# Reading a nanobody interface with ribonuclease VapC, swap by swap

The target was ribonuclease VapC from Pseudomonadota: MACLLDTDVLIHLRDGDTVIADKVAALDEAVLMSIVSRLELEGGVYREPAYAHVRRARLDAILAAVPTIAFDDEAAAAYGAIVASAGYSRRKLLDRMIAAQALVHRASLATTNGDDYGDVPGLRLLKW

The starting nanobody, numbered sequentially along the chain, was: EVQLVESGGGLVQAGGSLRLSCVASGINLRLYSMAWYRQPPGNERDWVATILFKNPSYADSVKGRFTVSRDNAKNTLYLQMNSLEPEDTATYYCWDFLSDIWGQGTLVTVSS

The predicted pose of the binder on its target:
């Protein structure tokens, strides 16, 4: 069984959060990340110029070692099923895309914002 | 304070091998991710290899020739370099992900 790291977890890891790094290191499962999370992390590298260099180096290290899963046709169908069950919400688009990928890959989703996923049936959460 | 000290550099002929070491010291070390970079003369610093938790990864230019490993008991990161080429000539640096600390570097010169 794999563990998909949510965007907030990856932001903490990119920013050198030792508590989050300890939790990731303790996982026995294969660790994955979403292409959706990569998109958000790439956008955040240059948001604060003073930190851009370290954020780039850390993100590159994460990308080199953590496989990024694509958003494919199966994930799109799983996203549709989430909307059918929970109702449409543009605000939740990115979170639901990540949840859909977790469902398709039969992965748990590690997150510090577990309440954001309460309306996704069958999603296994690691609430950190 | 975290400190990283590289060693093992030197002059080697093409086709030869070297093993670099990076010894980490400091209070409350967590060495979850460390990397090797290199800076060829007159060029930018290039990524070489990373070990994140248990997973090594490599730049395409060194795959199959270089191996990164870590001995957590000794707080030491290693880079085994085989089949060295003149293009591998550079100052090699280790880097710690969590502390964002760089070592001072060790020079590797590969002669033809």
């Amino acid at each position: 069984m794999a563990c998909l790291l949510d965007t907030d977890v990856l932001i903490h890891l990119r920013d050198g959060d030792t508590v989050i790094a300890d939790k990731v290191a303790a996982l026995d499962e294969a660790v994955l990340m979403s292409i959706v999370s990569r998109l958000e992390l790439e956008g955040g590298v240059y948001r604060e110029p003073a930190y851009a260099h370290v954020r780039r180096a850390r993100l590159d290290a994460i990308l080199a070692a953590v496989p990024t899963i694509a958003f494919d046709d199966e994930a799109a169908a799983a996203y549709g099923a989430i909307v059918a069950s929970a109702g449409y919400s543009r605000r939740k688009l990115l979170d639901r895309m990540i949840a859909a990928q977790a469902l398709v890959h039969r992965a748990s989703l590690a997150t510090t914002n577990g309440d954001d996923y309460g309306d996704v049936p069958g999603l296994r959460l690691l609430k950190w | 304070e975290v400190q990283l000290v590289e060693s093992g550099g030197g002059l080697v002929q093409a086709g030869g091998s070297l093993r670099l070491s990076c010894v980490a010291s400091g209070i409350n070390l967590r060495l979850y991710s460390m990397a090797w970079y290199r800076q060829p003369p007159g060029n930018e610093r290039d990524w070489v290899a990373t070990i994140l938790f248990k997973n090594p990864s490599y730049a395409d230019s060194v795959k199959g020739r270089f191996t990164v490993s870590r001995d957590n008991a000794k707080n030491t990161l290693y880079l085994q370099m085989n089949s060295l080429e003149p293009e591998d000539t550079a100052t090699y640096y280790c880097w710690d992900f969590l502390s964002d600390i760089w070592g001072q570097g060790t020079l590797v010169t590969v002669s033809s």

Every structure and binding outcome here was predicted by computer, and none was measured.

## The CDR2 edge and CDR3

What S33T/N55T did to predicted binding was strengthen it. Binder position 33, in CDR1, had no steady contact as either residue. In CDR2, N55 had only grazed target A65, whereas T55 settled against it. Threonine's methyl group plausibly suited that small nonpolar side chain, though the swaps were not tested separately. Both were carried forward in the running best.

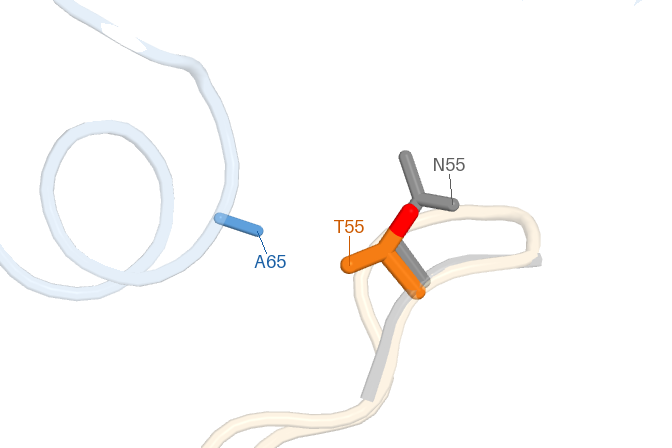
N55T beside target A65, with the old side chain gray, the new one orange and the target blue. Each close-up shows one of several predicted models, with close polar atoms joined by dashes; the text goes by what most predictions agree on, which may be fewer bonds.

For the T55M/F97K variant, expected binding was far weaker than the running best's. Binder F97 had nestled among target L13, R58, A61 and I62, with a backbone hydrogen bond to R58. The variant could not be placed reliably. Putting a positive charge into that largely greasy patch, next to an arginine, was my first suspect, although methionine may also have fitted poorly at target A65.

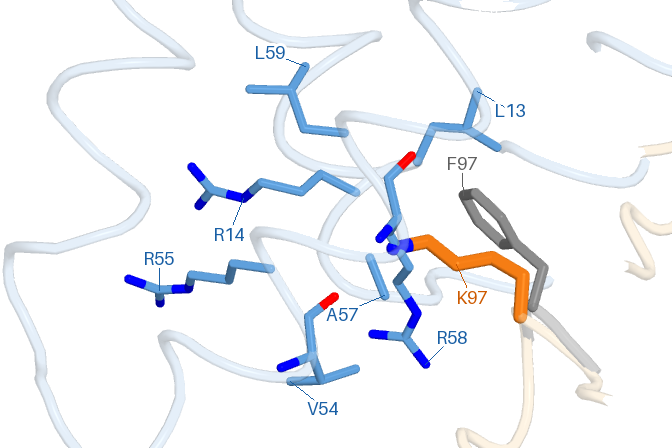
F97K overlaid on the earlier pose, near target L13, R14 and R58.

## CDR1 and the surface around target A21 and D22

R30S/T55I/L98I/D100G: a much worse predicted binder. Binder R30 had formed a salt bridge with target D22, L98 had lain against target G16 and A21, and D100 had touched target V54. No dependable pose emerged to show what replaced these contacts. Serine could not supply the charge, glycine offered no side chain, and the isoleucines altered shapes that had fitted.

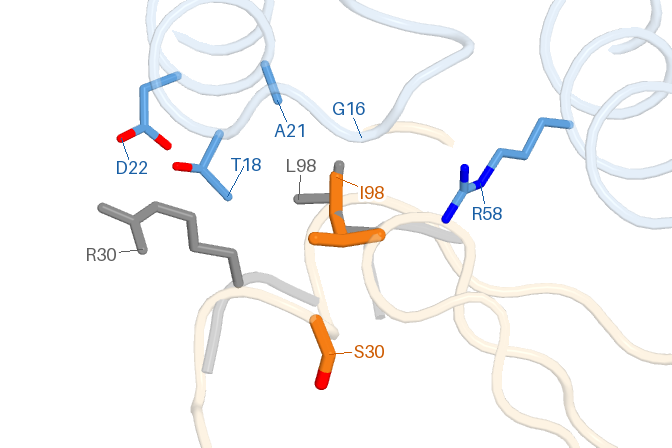
L98I and R30S with target G16, T18, A21, D22 and R58.

So here was the deal with R30E/L98V: it was predicted to bind far worse, with no convincing placement. In the old arrangement, glutamate would have faced target D22, turning attraction into repulsion. Valine would also have had less reach than leucine toward target G16 and A21. Either could have explained the drop.

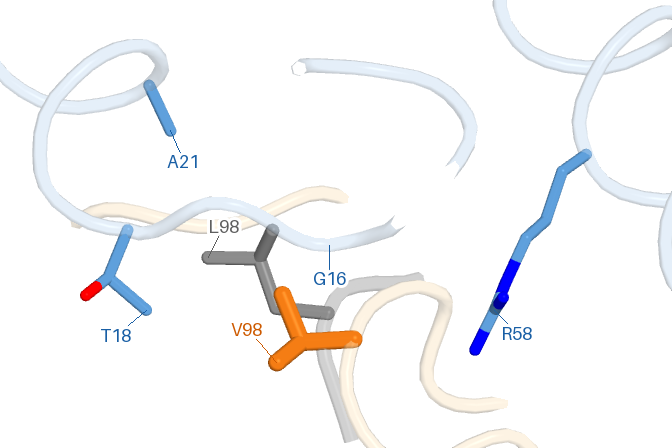
L98V with target G16, T18, A21 and R58.

## CDR2 along target I62 to V66

My note on R30K/L52K/S57P/W95K read: probably a much worse binder. Binder L52 had met target I62, A65 and V66, S57 had met target A64, and W95 had covered target A57 and R58. The new pose was uncertain. Lysine preserved the charge at 30 but replaced hydrophobic surface at 52 and 95, while proline may have strained the backbone.

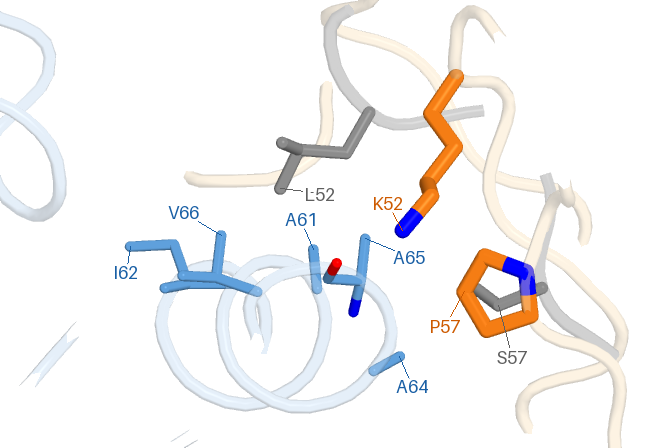
L52K and S57P overlaid on the earlier pose, near target I62, A64, A65 and V66.

What L52I/L98S did to modelled binding was weaken it sharply, leaving no trustworthy pose. Serine removed most of the nonpolar bulk that had faced target G16 and A21. Isoleucine kept binder position 52 greasy, but it branches closer to the backbone than leucine, so I could not assume it was harmless.

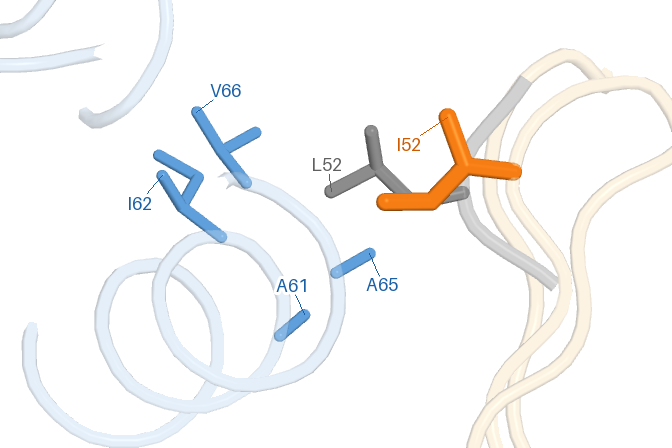
L52I overlaid on the earlier pose, near target A61, I62, A65 and V66.

## The aromatics facing target A25

For Y32R/S57R, predicted binding fell far below the running best's. Binder Y32 had spread across target A21, D22 and A25 and hydrogen-bonded to D22. Arginine near an aspartate sounds attractive, but no credible complex appeared. A flat ring may have suited those alanines better, and the other arginine may have crowded target A64.

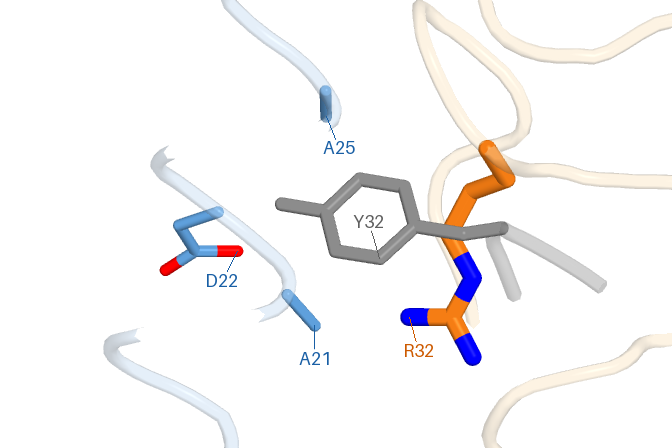
Y32R with target A21, D22 and A25.

Y32F/F53Y/F97I/S99F: a far poorer binder in the prediction. With its placement unresolved, only the old contacts offered clues. Binder position 32 lost the hydroxyl available to target D22, while 53 gained one near nonpolar target V24 and A25. The well-surrounded ring at binder 97 disappeared, and a new ring arrived at 99, which had only brushed target R58.

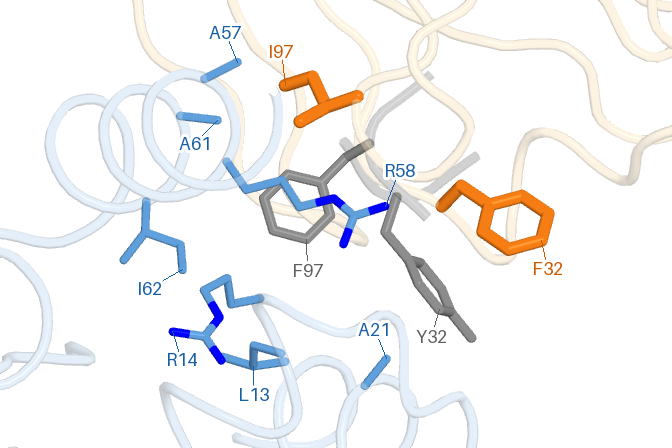
F97I and Y32F with target L13, A21, R58, A61 and I62.

The deal with Y32G/F53S/L98F/S99A was that it bound far worse in the model. Both binder rings that had covered target A25 were gone, and no clear pose remained. Lost nonpolar coverage seemed a likely cause, though phenylalanine at 98 might also have been awkward against target G16 and A21.

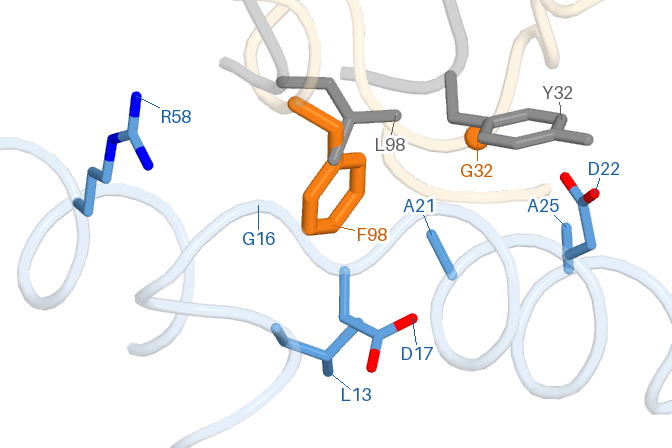
L98F and Y32G with target G16, A21, D22, A25 and R58.

The verdict on Y32M/T50N/F53W/S57G: probably a much worse binder. Binder M32 kept target A25 but lost A21 and D22, including the hydrogen bond. G57 only skimmed target A64, and binder R30 lost its close packing with D22.

There were gains too. Binder W53 reached target L13 and hydrogen-bonded to the backbone of A21. Binder N50 and K54 bonded to the backbones of target A61 and L27, respectively, and L98 picked up target T18. These additions apparently could not offset the losses, a reminder that extra hydrogen bonds need not improve a design.

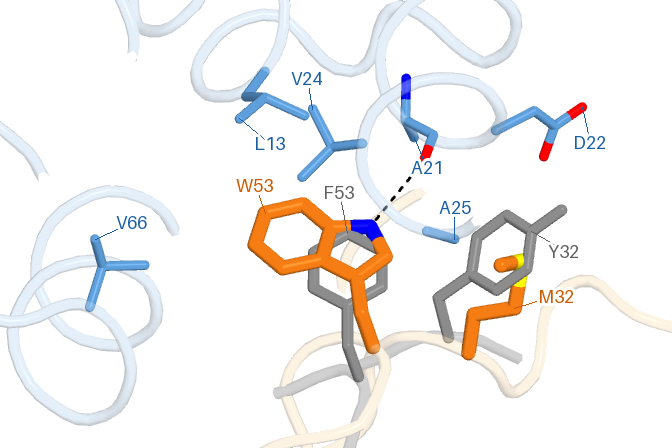
F53W and Y32M with target L13, A21, D22, V24 and A25.

## Binder position 30 and the CDR2 loop

What R30Q/L52V/F53P/D100Y did to computed binding was weaken it greatly. No pose was reliable enough to inspect. Glutamine could not form the salt bridge to target D22, valine and proline shrank CDR2's hydrophobic pair, and tyrosine added bulk near target V54. The blame could not be divided among them.

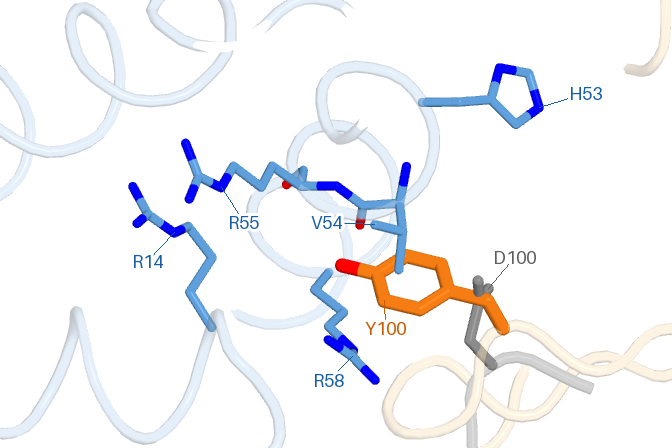
D100Y overlaid on the earlier pose, near target H53, V54, R55 and R58.

For R30Q/Y32R/T55I/S57F, the expectation was much weaker binding than the running best's. Both binder partners of target D22 were replaced, and the residues facing target A64 and A65 grew. The geometry was left unsettled, but any extra hydrophobic surface in CDR2 evidently did not rescue the combination.

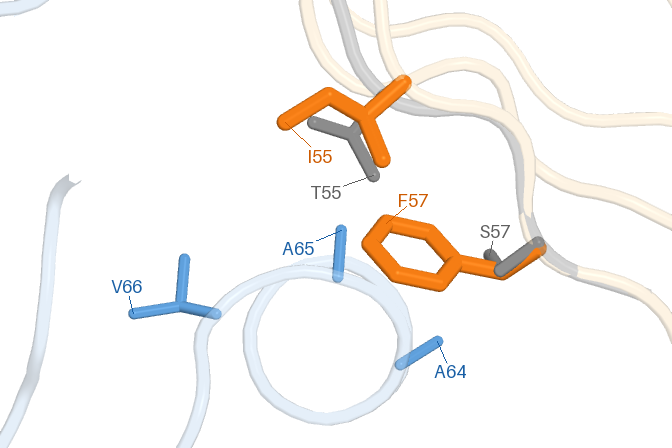
S57F and T55I overlaid on the earlier pose, near target A64, A65 and V66.

R30Y/L52F/F53Y/S57L: a much weaker binder by prediction, with no well-defined docking position. It gave up the charge facing target D22 and enlarged the CDR2 side chains that had already been touching target V24, A25, I62 and A64. Crowding and the missing salt bridge were both plausible causes.

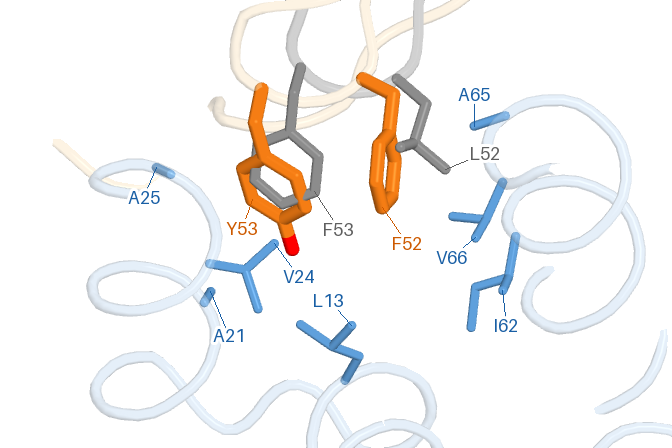
F53Y and L52F with target L13, V24, A25, I62, A65 and V66.

Here was the deal with R30K/Y32R/T55W/S57N: predicted binding was far worse. Positive charge remained available for target D22, yet the nanobody found no convincing seat. Losing the Y32 ring or forcing tryptophan against target A65 could have been responsible. The milder swaps at 30 and 57 could not be judged in that company.

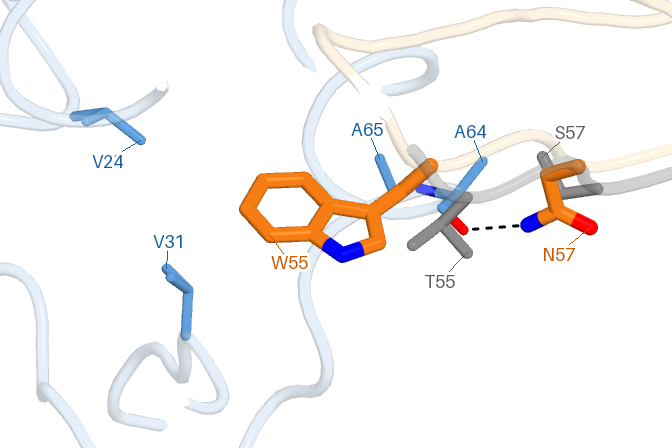
T55W and S57N with target V24, V31, A64 and A65.

My note on R30Y/K54R: probably a far worse binder. Binder K54 had made no steady contact and its swap conserved charge, whereas R30 had touched target T18 and paired with D22. That pointed toward R30Y, although without a dependable pose or a single-swap variant it remained an inference.

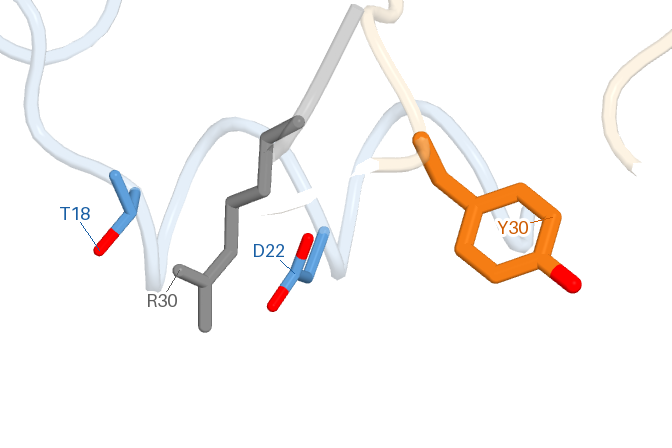
R30Y with target T18 and D22.

## Target A64 and the neighboring hydrophobic patch

What N28T/L29Y/T33A/S57N did to predicted binding was strengthen it. Binder positions 28, 29 and 33 had no steady contacts before or after. N57 kept serine's contact with target A64 and added a hydrogen bond to its backbone, as an amide is well equipped to do.

Elsewhere, binder Y32 gained hydrogen bonds to the backbones of target A21 and D22, and L52 reached target A61. Binder R30 and Y32 lost packing against D22, and R30 also left target T18. The benefit could have come from N57, a reshaped CDR1 or both. All four swaps entered the running best.

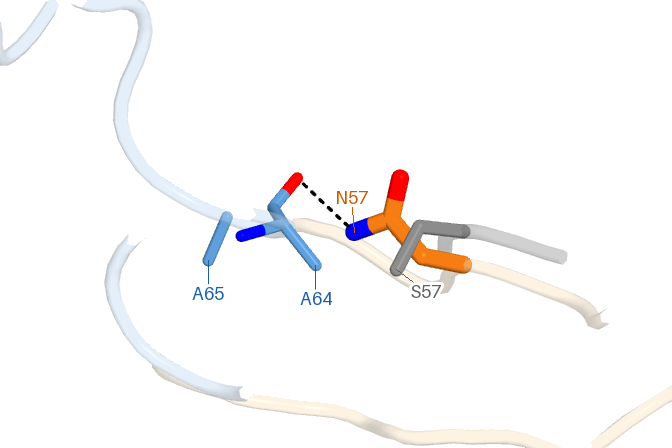
S57N with target A64 and A65.

For L52P/F53T/N57D/F97W, expected binding was far weaker than the new running best's, and no pose could be trusted. Binder L52 and F53 had together covered target L13, V24, A25, A61, I62 and A65, a job poorly suited to proline and threonine. Aspartate lacked asparagine's hydrogen-bond donor, and tryptophan may have overfilled the F97 site.

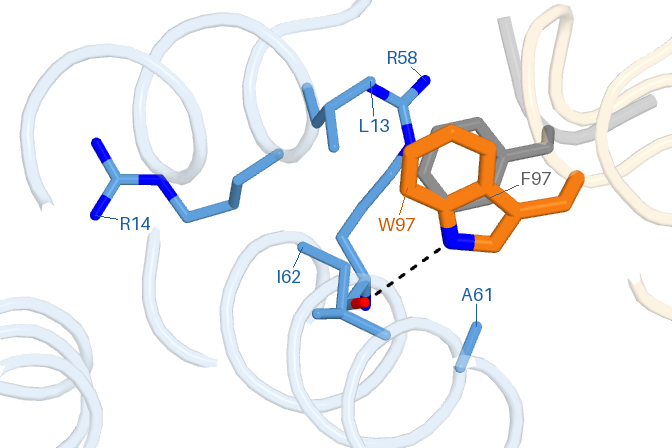
F97W with target L13, R14, R58, A61 and I62.

T28N/A33T/N57A/D100N: a better predicted binder. The first two swaps restored earlier residues, still without steady contacts. Binder A57 stayed against target A64 but gave up the hydrogen bond, so that bond was apparently dispensable. Binder R30 and Y32 recovered their earlier packing, while Y32's bonds to the target backbone and L52's contact with target A61 disappeared.

Binder N100 touched target V54 just as aspartate had. A neutral amide might have been more comfortable beside valine, but the contacts did not single out a cause. This variant became the running best.

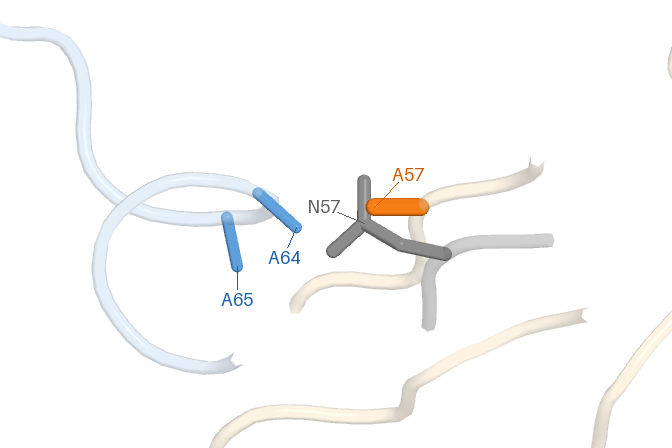
Binder swap N57A with target A64 and A65.

So the deal with L52F/F53A was much worse modelled binding. Binder F52 retained target I62, A65 and V66 and added L13, while A53 lost target L13 and V24 and kept only A25. Binder Y32, A57 and W95 gained contacts with target L13, A65 and A61, respectively. However, R30 lost packing against target T18 and D22, and Y32 lost its hydrogen bond to D22. Moving the ring along by one position seemed to have disturbed CDR1's fit as well.

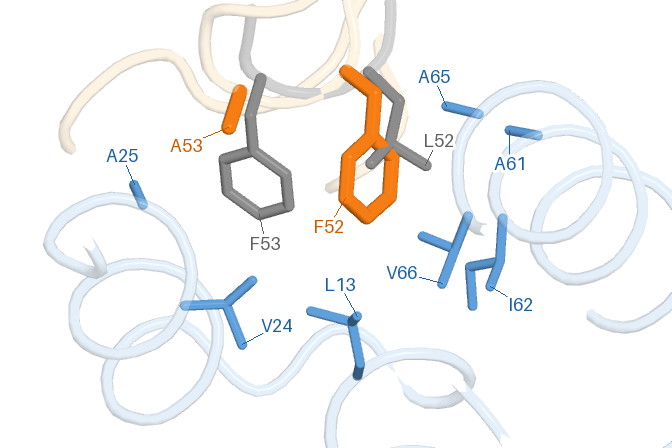
L52F and F53A with target L13, V24, A25, I62, A65 and V66.

## The whole interface

The overall best design carried L29Y/S33T/N55T/S57A/D100N relative to the start. It was predicted to bind far better than the starting nanobody, with a confidently modelled interface.

Its sequence was: EVQLVESGGGLVQAGGSLRLSCVASGINYRLYTMAWYRQPPGNERDWVATILFKTPAYADSVKGRFTVSRDNAKNTLYLQMNSLEPEDTATYYCWDFLSNIWGQGTLVTVSS

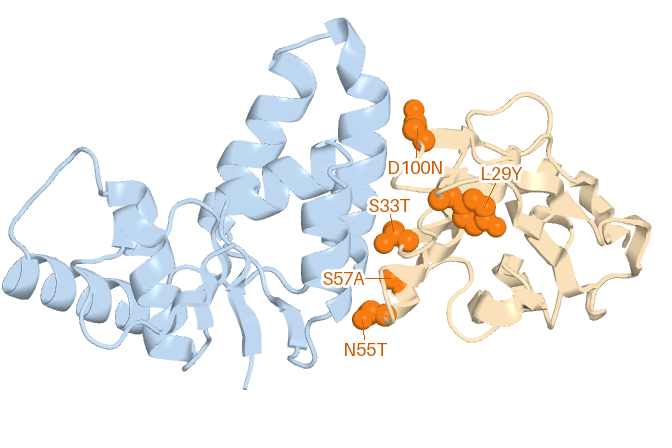
The final complex, with the target pale blue, the binder pale orange and side chains that differ from the start as orange spheres.

The predictions favored closely fitted hydrophobic side chains across the target's alanine-rich helices. Binder F97 sat among target L13, R58, A61 and I62, binder L52 covered target I62, A65 and V66, and binder F53 covered target L13, V24 and A25. Binder L98 lay against target G16 and A21 and, like F97, made a backbone hydrogen bond to target R58. Binder W95, W47 and T50 extended the coverage to target A57, A64 and A61. At target D22, the favored partners were an arginine at 30 for the salt bridge and a tyrosine at 32 for packing and a hydrogen bond.

The room for change lay around that core. The best predictions came with threonine at binder 55, a compact neutral residue such as alanine at 57, and asparagine at 100, although none of these was tested alone.

The predictions disfavored combinations that put charge into the hydrophobic patch, removed or moved its rings, added bulk at 55 or 57, or replaced the partners of target D22. Every variant that altered binder 30, 32, 52, 53, 95, 97 or 98 fared far worse. Since those swaps always came with others, the evidence favored keeping that set intact without proving each member essential.